The binder covers a mostly helical surface on a HEPN domain-containing protein from Kingella, where aromatic and other hydrophobic side chains lie among a few charged ones and extend into neighbouring loops.

Target sequence: MAAMNARDFLDYAQKQTGQSEAADRSAASRAYYAVYHACLDYAMVQGFDFSPFLHGGYHSQLIRFYTEHGNRQYRAIGKTLKQMRDCRVMADYALEAPFPVARAHNQIRQAVALLGTLEKLAAG

Starting nanobody (VHH): QVQLQESGGGLVQAGGSLRLSCVASGRTISGYFMVWFRQAPGKERKFVAAIRGERTGYAESVKGRFTISRDNAKNTVHLQMNSLKPEDTAVYYCHSYDYGLDQDYWGKGTQVTVSS

Co-folded model of the target and the binder:
Amino acid sequence: MAAMNARDFLDYAQKQTGQSEAADRSAASRAYYAVYHACLDYAMVQGFDFSPFLHGGYHSQLIRFYTEHGNRQYRAIGKTLKQMRDCRVMADYALEAPFPVARAHNQIRQAVALLGTLEKLAAG
Amino acid sequence: QVQLQESGGGLVQAGGSLRLSCVASGRTISGYFMVWFRQAPGKERKFVAAIRGERTGYAESVKGRFTISRDNAKNTVHLQMNSLKPEDTAVYYCHSYDYGLDQDYWGKGTQVTVSS
């Protein structure tokens, strides 16, 4: 829902893990999108020039904004976001591959850590 | 599936104002990343302004003069353009991206011409 924050979304996703592989894959995918939205919002506030988005590849372009930034905390965010995007691709599209619950748990842990980093950046 | 339609362009004297609208159909715009781009003659399309939820972002060249907003009830995004300059002359495009579907949507554009 539009009023739900990223942390609430992650709490819900965590509660769904372990119920089925479909639930685990959904949790991993939802965790990525919660963090993606948070990263996009932060980039908007920082005045990111979205002209590169004209060429498609929104996920890659947002990741590059962070990974190519001079600030090391931005680069750490970008690295984590890329790893999480790769996990989301597996969760959404690699339906014949195994998806252990530990992968969903790791994805959510990474999401929480990344949100914490964004919160520190916004505060300082 | 999603269609975007811009309106509100026209000819205006420098210093004047225009309000652009982008009406979306086929999906609500609430929570989606909505963007205005513009393309001046002979130039590449460039970012103007973006909105998602309550967050907005602006190109440096329009900060303080343009305001992006949305009306969820009318499924419409607006661009209020004040203190217009000849260099704002361009075709203005409404754009939406659905990161769940990895799908771009573009309007056909609306011409803004600012005379000196």

Numbering is sequential along each chain rather than by an antibody scheme, and every replacement is in the binder. All structures and outcomes here are computed, not measured.

## Trial 1

Problem: How does Phe33Asp + Asp102Thr affect the starting design?

Solution: It is predicted to be strongly deleterious, and no reliable binding mode emerges. In CDR1, binder Phe33 rests against target Leu40, Met44, Phe50, Phe53 and Tyr58, while binder Asp102 has no consistent partner. Burying a carboxylate in that hydrophobic patch is the likelier cause.

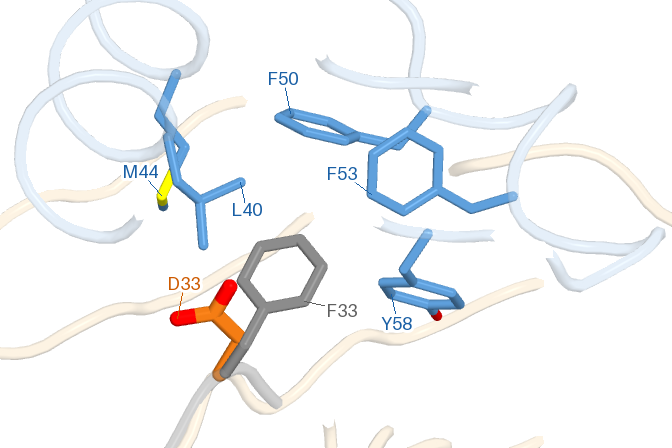
Phe33Asp is overlaid on the earlier pose, with the old side chain gray, the new one orange, and target residues including Leu40, Met44 and Phe50 blue. Throughout, dashed lines are the polar contacts of just the one model drawn; the text goes by what most predictions agree on, which may be fewer bonds.

## Trial 2

Problem: What does Tyr99Phe + Asp104Glu do in CDR3?

Solution: The pair is expected to enhance affinity and gives the new working design. Without its hydroxyl, ring 99 keeps target Tyr33 and Tyr36 and trades His37 for Leu40 and Tyr58. The longer Glu104 lies against target Tyr58, which aspartate only grazes. Either change in packing may help.

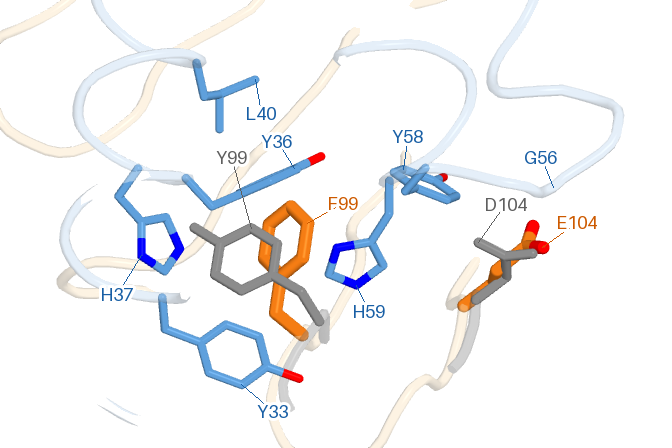
Tyr99Phe + Asp104Glu is shown with target Tyr33, Tyr36, Leu40 and Tyr58.

## Trial 3

Problem: How does Phe33Leu + Arg52Lys + Arg55Ala + Asp102Asn fare?

Solution: It is predicted to be neutral and is not kept. Leu33 retains only target Phe50, which binder Val35, Phe37 and Ala50 now also meet. In CDR2, Lys52 preserves the salt bridge to target Asp41 and adds Leu40 and Met44, while Ala55 also reaches Met44. Asn102 stays unengaged. Gains may offset losses.

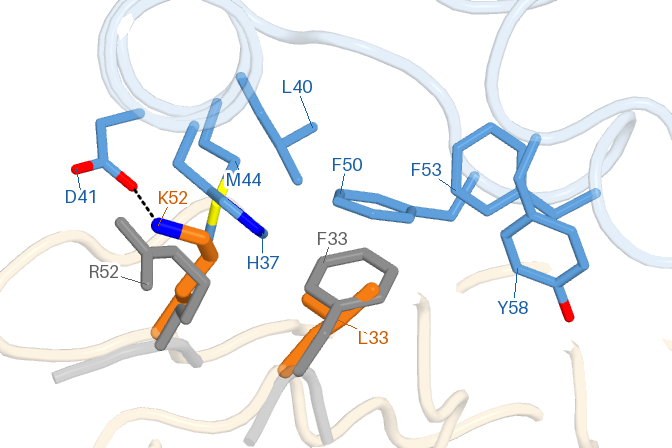
Arg52Lys + Phe33Leu is shown with target Leu40, Asp41, Met44 and Phe50.

## Trial 4

Problem: What follows from Ile51Trp + Phe99Thr?

Solution: This is expected to reduce affinity sharply, leaving no dependable pose. Threonine probably cannot replace the ring's packing against target Tyr33, Tyr36, Leu40 and Tyr58. Binder Ile51 only brushes target Met44, but a bulky tryptophan could distort CDR2.

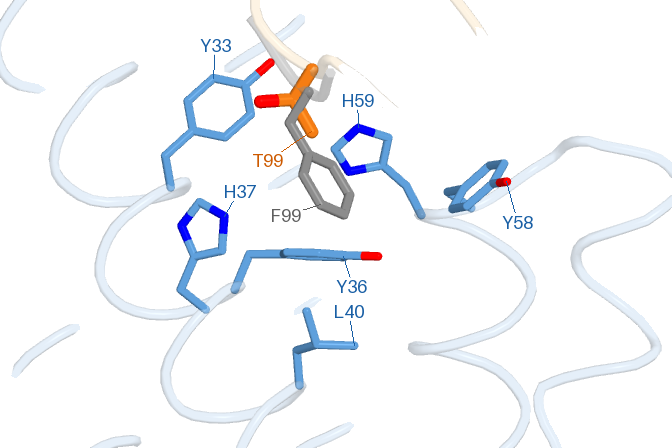
Phe99Thr is overlaid on the earlier pose beside target Tyr33, Tyr36 and Tyr58.

## Trial 5

Problem: Does Tyr97Phe matter?

Solution: It is predicted to be neutral, so tyrosine stays. Both CDR3 rings lie against target Tyr58, suggesting that the hydroxyl contributes little.

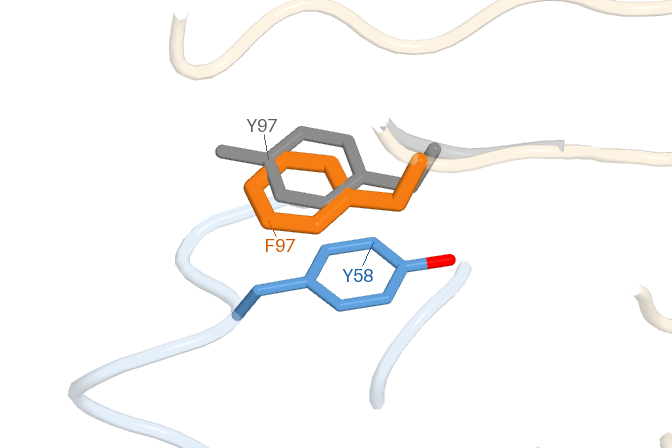
Tyr97Phe is shown beside target Tyr58.

## Trial 6

Problem: What is the effect of Arg52Ala + Thr56Asp?

Solution: The pair is predicted to be highly deleterious, and the binder cannot be placed reliably. Alanine removes the side chain that meets target His37 and pairs with Asp41. Binder position 56, which skims target Met44 and Val45, gains a negative charge. Both changes plausibly suit this partly acidic helix poorly.

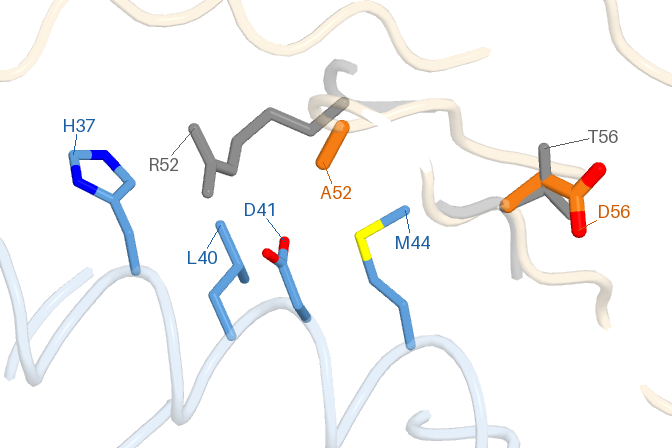
Arg52Ala + Thr56Asp is overlaid on the earlier pose near target His37, Asp41 and Met44.

## Trial 7

Problem: What happens with Gly100Asp?

Solution: It is predicted to be beneficial and joins the working design. The CDR3 glycine has no lasting contact, whereas aspartate forms a salt bridge with target Arg30. The added charge pairing is the likely reason.

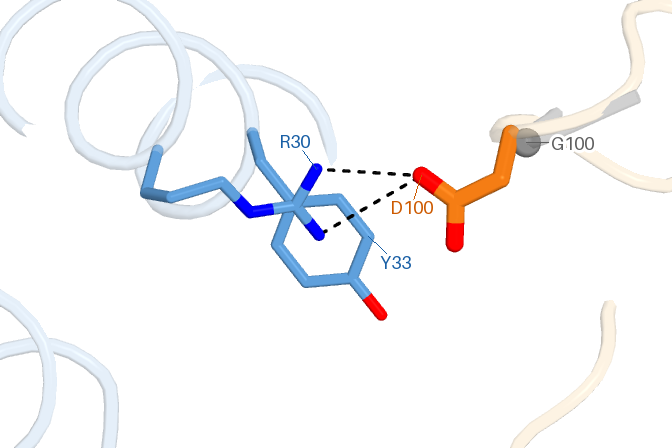
Gly100Asp is shown with target Arg30 and Tyr33.

## Trial 8

Problem: How does CDR2 respond to Ile51Phe + Arg52Lys + Gly57Ala + Tyr58Arg?

Solution: The set is expected to reduce affinity greatly. Lys52 keeps the bridge to target Asp41, Ala57 presses on target Met44, and Phe51 remains marginal. Arg58 gives up a faint contact with target Gly47. Elsewhere, binder Ala50 loses target Met44, and binder Phe99 shifts from target Tyr32 and Tyr33 to Leu40 and Tyr58. Extra bulk in CDR2 may displace the binder.

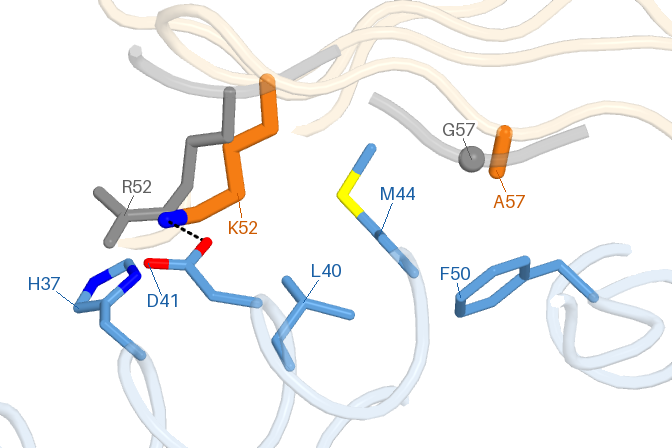
Arg52Lys + Gly57Ala is shown with target His37, Asp41 and Met44.

## Trial 9

Problem: What does Arg55Tyr + Thr56Tyr + Asp100Gln + Glu104Thr do?

Solution: Predicted affinity is essentially unchanged, and the working design stands. Gln100 exchanges the bridge to target Arg30 for packing against Tyr33, perhaps an even trade. Binder positions 55 and 104 still meet target Asp41 and Tyr58 respectively, and position 56 stays peripheral.

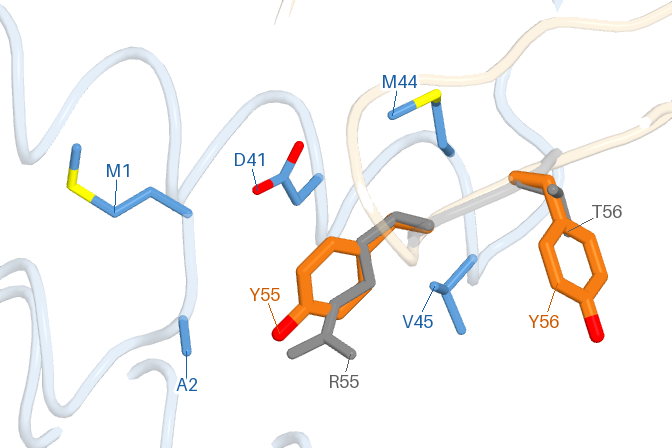
Arg55Tyr + Thr56Tyr is shown with target Asp41, Met44 and Val45.

## Trial 10

Problem: How does Glu54Asp + Arg55Lys + Tyr97Phe + Glu104Gly compare?

Solution: It is expected to enhance affinity, and all four replacements are carried forward. Lys55 adds target Val45 to Asp41, and Phe97 adds target Tyr36 to Tyr58. Gly104 nearly releases target Tyr58, while position 54 remains unengaged. Binder Phe33 trades target Tyr58 for Phe53, and framework Phe37 gains target Ser51 and Phe53, although the bridge to target Arg30 is lost. The binder may seat better overall, but no single replacement can be credited.

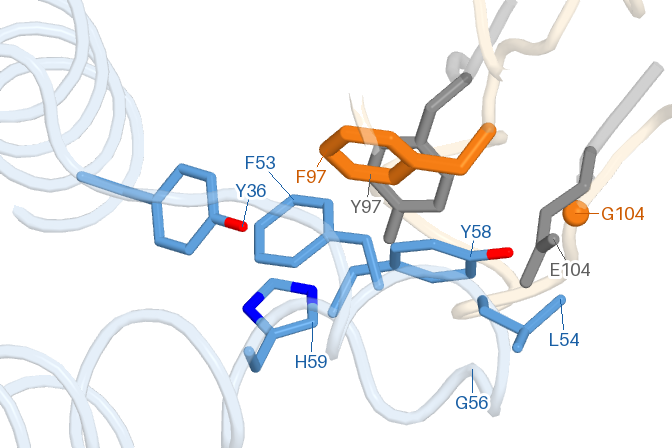
Tyr97Phe + Glu104Gly is shown with target Tyr36, Phe53 and Tyr58.

## Trial 11

Problem: What does Phe33Leu do alone?

Solution: It is predicted to be strongly deleterious. Phenylalanine spans target Leu40, Met44, Phe50 and Phe53, but leucine reaches only Phe50. Binder Phe37 also loses target Ser51 and Phe53. Leucine apparently underfills the patch, a loss that the accompanying replacements may have masked in trial 3.

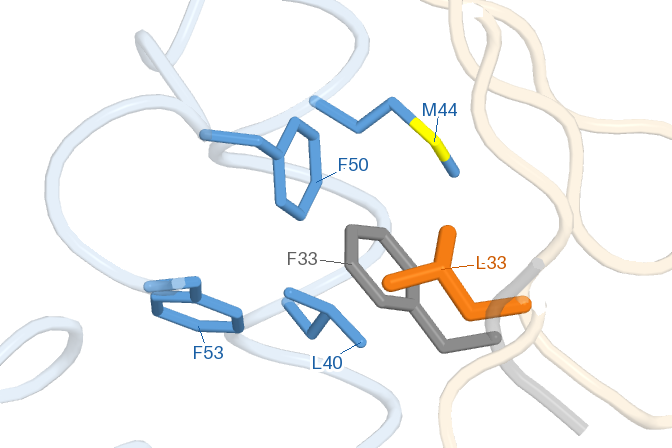
Phe33Leu is shown with target Leu40, Met44, Phe50 and Phe53.

## Trial 12

Problem: What about Phe33Leu + Gly104Ala?

Solution: The pair is expected to reduce affinity. Leu33 holds target Leu40 and Phe50 but loses Met44 and Phe53. The methyl of Ala104 meets target Tyr58, and binder Asp100 regains target Arg30, which may explain why the penalty is smaller than for leucine alone.

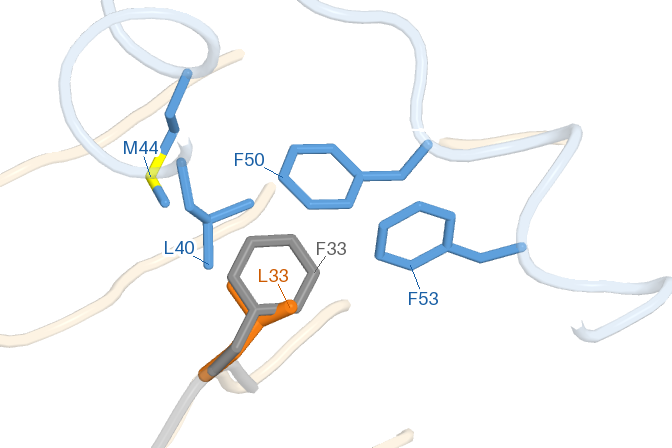
Phe33Leu is shown among target Leu40, Met44, Phe50 and Phe53.

## Trial 13

Problem: What comes of the reversion Lys55Arg?

Solution: It is predicted to be deleterious. Both side chains contact target Asp41 and Val45, and binder Arg52 even gains hydrogen bonds to target His37. However, binder Phe33 and Phe37 both lose target Phe53, so the cost may be indirect.

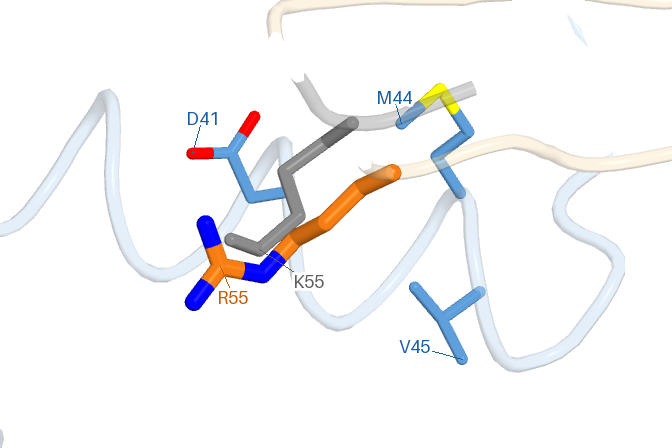
Lys55Arg is shown with target Asp41, Met44 and Val45.

## Trial 14

Problem: How does Thr56Ser + Gly57Val fare?

Solution: A large reduction in affinity is expected. Ser56 drops threonine's light touch on target Met44 and Val45. Val57 meets target Met44 and Phe50, where glycine hardly reaches Met44, but the framework loses contacts with target Asp49, Ser51 and Phe53. The branched side chain may act as a wedge.

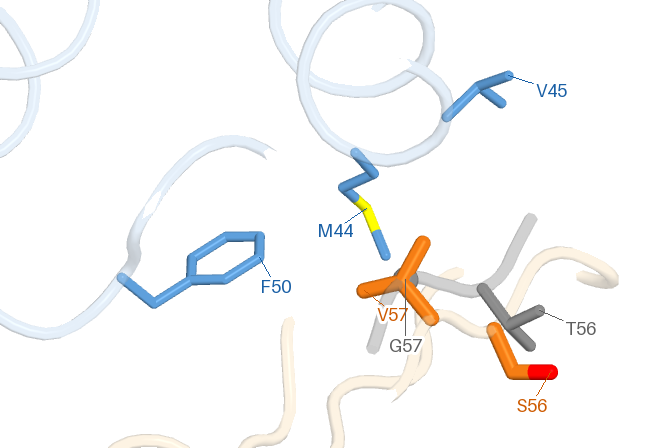
Gly57Val + Thr56Ser is shown with target Met44, Val45 and Phe50.

## Trial 15

Problem: Does the reversion Phe97Tyr matter?

Solution: The prediction is neutral, and phenylalanine stays. Tyrosine keeps target Tyr36 and Tyr58, hydrogen-bonds to Tyr36 and adds Phe53. The new bond may only repay the cost of taking the hydroxyl out of water.

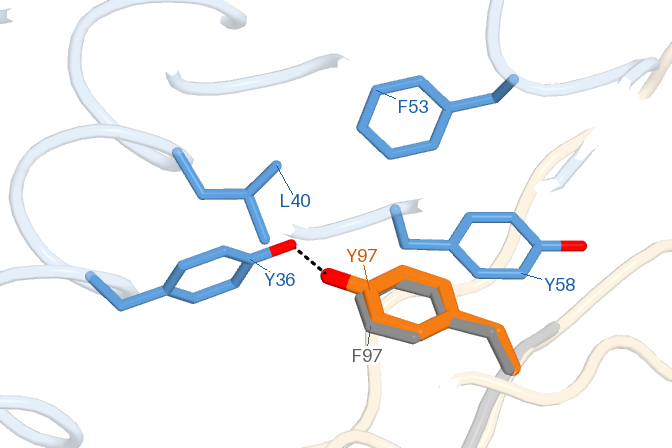
Phe97Tyr is shown with target Tyr36, Phe53 and Tyr58.

## Trial 16

Problem: What results from Phe33Leu + Arg52Lys + Lys55Ala + Phe97Tyr?

Solution: The combination is predicted to be highly deleterious. Leu33 keeps only target Phe50, Tyr97 loses target Tyr36, and Ala55 swaps target Val45 for Met44. Lys52 still pairs with target Asp41 and adds Leu40 and Met44. Similar replacements are neutral in trial 3, but this working design may have more to lose, including binder Phe37's contacts with target Ser51 and Phe53.

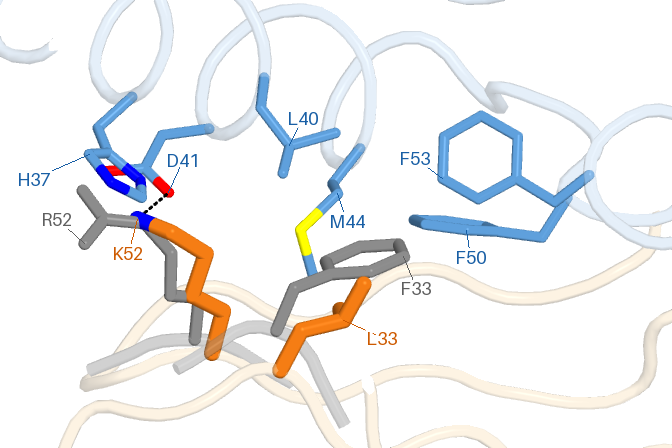
Arg52Lys + Phe33Leu is shown with target Asp41, Met44, Phe50 and Phe53.

## Trial 17

Problem: What is the effect of Ala50Ser + His95Met?

Solution: It is expected to reduce affinity severely, with no trustworthy pose. Methionine cannot reproduce the hydrogen bond from CDR3 His95 to target Tyr58, and serine puts a hydroxyl where binder Ala50 meets target Met44. Either could be responsible.

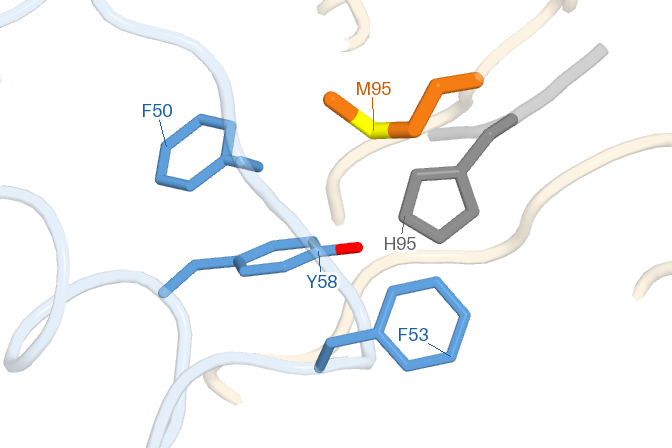
His95Met is overlaid on the earlier pose beside target Phe50, Phe53 and Tyr58.

## Trial 18

Problem: How does Arg52Thr + Thr56Tyr + Phe97Val + Phe99Met compare?

Solution: It is predicted to be strongly deleterious, and no convincing complex forms. Thr52 cannot make a salt bridge with target Asp41, and CDR3 loses two rings that together contact target Tyr32, Tyr33, Tyr36, His37, Tyr58 and His59. These losses probably outweigh the peripheral Tyr56, which is tolerated in trial 9.

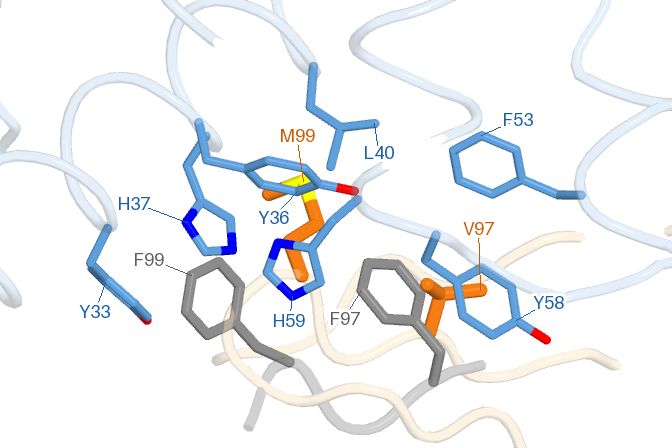
Phe99Met + Phe97Val is overlaid on the earlier pose near target Tyr33, Tyr36 and Tyr58.

## Trial 19

Problem: What does Gly57Ala + Phe97Leu + Phe99His + Asp102Glu do?

Solution: This set is expected to reduce affinity greatly. Leu97 trades target Tyr36 for Phe53. His99 hydrogen-bonds to target Tyr36 but leaves Tyr32, Tyr33 and His37 for Leu40, Phe53 and Tyr58. Glu102 adds a hydrogen bond to the backbone of target Gly57. Binder Ala57 meets target Met44 as binder Ala50 loses it. The new polar bonds seem unable to compensate for the rearranged packing.

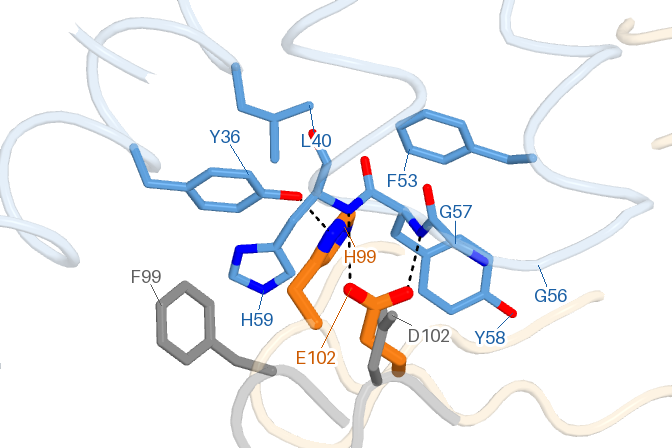
Phe99His + Asp102Glu is shown with target Tyr36, Gly57, Tyr58 and His59.

## The resulting design

The best design is that of trial 10. It differs from the start by Glu54Asp + Arg55Lys + Tyr97Phe + Tyr99Phe + Gly100Asp + Asp104Gly, which together are expected to enhance affinity greatly, and its interface is modelled with confidence.

Final sequence: QVQLQESGGGLVQAGGSLRLSCVASGRTISGYFMVWFRQAPGKERKFVAAIRGDKTGYAESVKGRFTISRDNAKNTVHLQMNSLKPEDTAVYYCHSFDFDLDQGYWGKGTQVTVSS

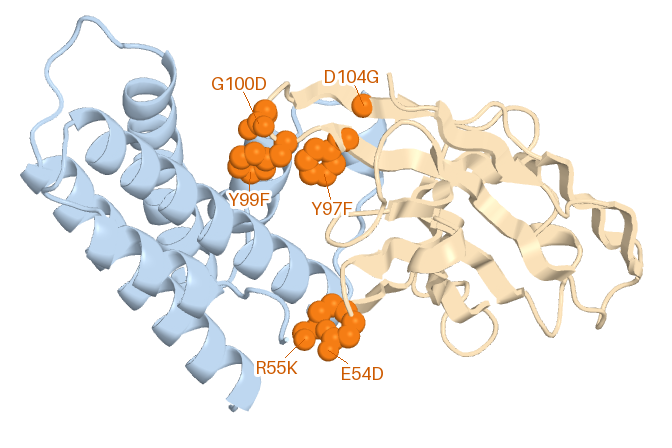
The whole complex is shown with the target pale blue, the binder pale orange and the side chains that differ from the start as orange spheres.

## What this target wants

The predictions favor an aromatic core. Binder Phe33 covers target Leu40, Met44, Phe50 and Phe53, binder Phe99 lies against target Tyr32, Tyr33 and Tyr36, and either phenylalanine or tyrosine at 97 meets target Tyr58. Framework Phe37, Arg45, Phe47 and Trp106 extend the interface along the target stretch from Asp49 to Leu54.

Around that core, they favor positive charge near target Asp41, with arginine at binder position 52 and lysine over arginine at 55. Aspartate is preferred to glycine at 100, where it pairs with target Arg30 or, in the final model, Arg88. Binder His95 and Asp102 hydrogen-bond to target Tyr58, though neither is tested alone.

The predictions argue against shrinking the rings at binder positions 33, 97 and 99, removing the charge at 52, or enlarging 51 and 57. Except at position 33, that evidence comes from combined replacements. They also favor judging the whole interface, since a new local contact often comes with lost packing elsewhere.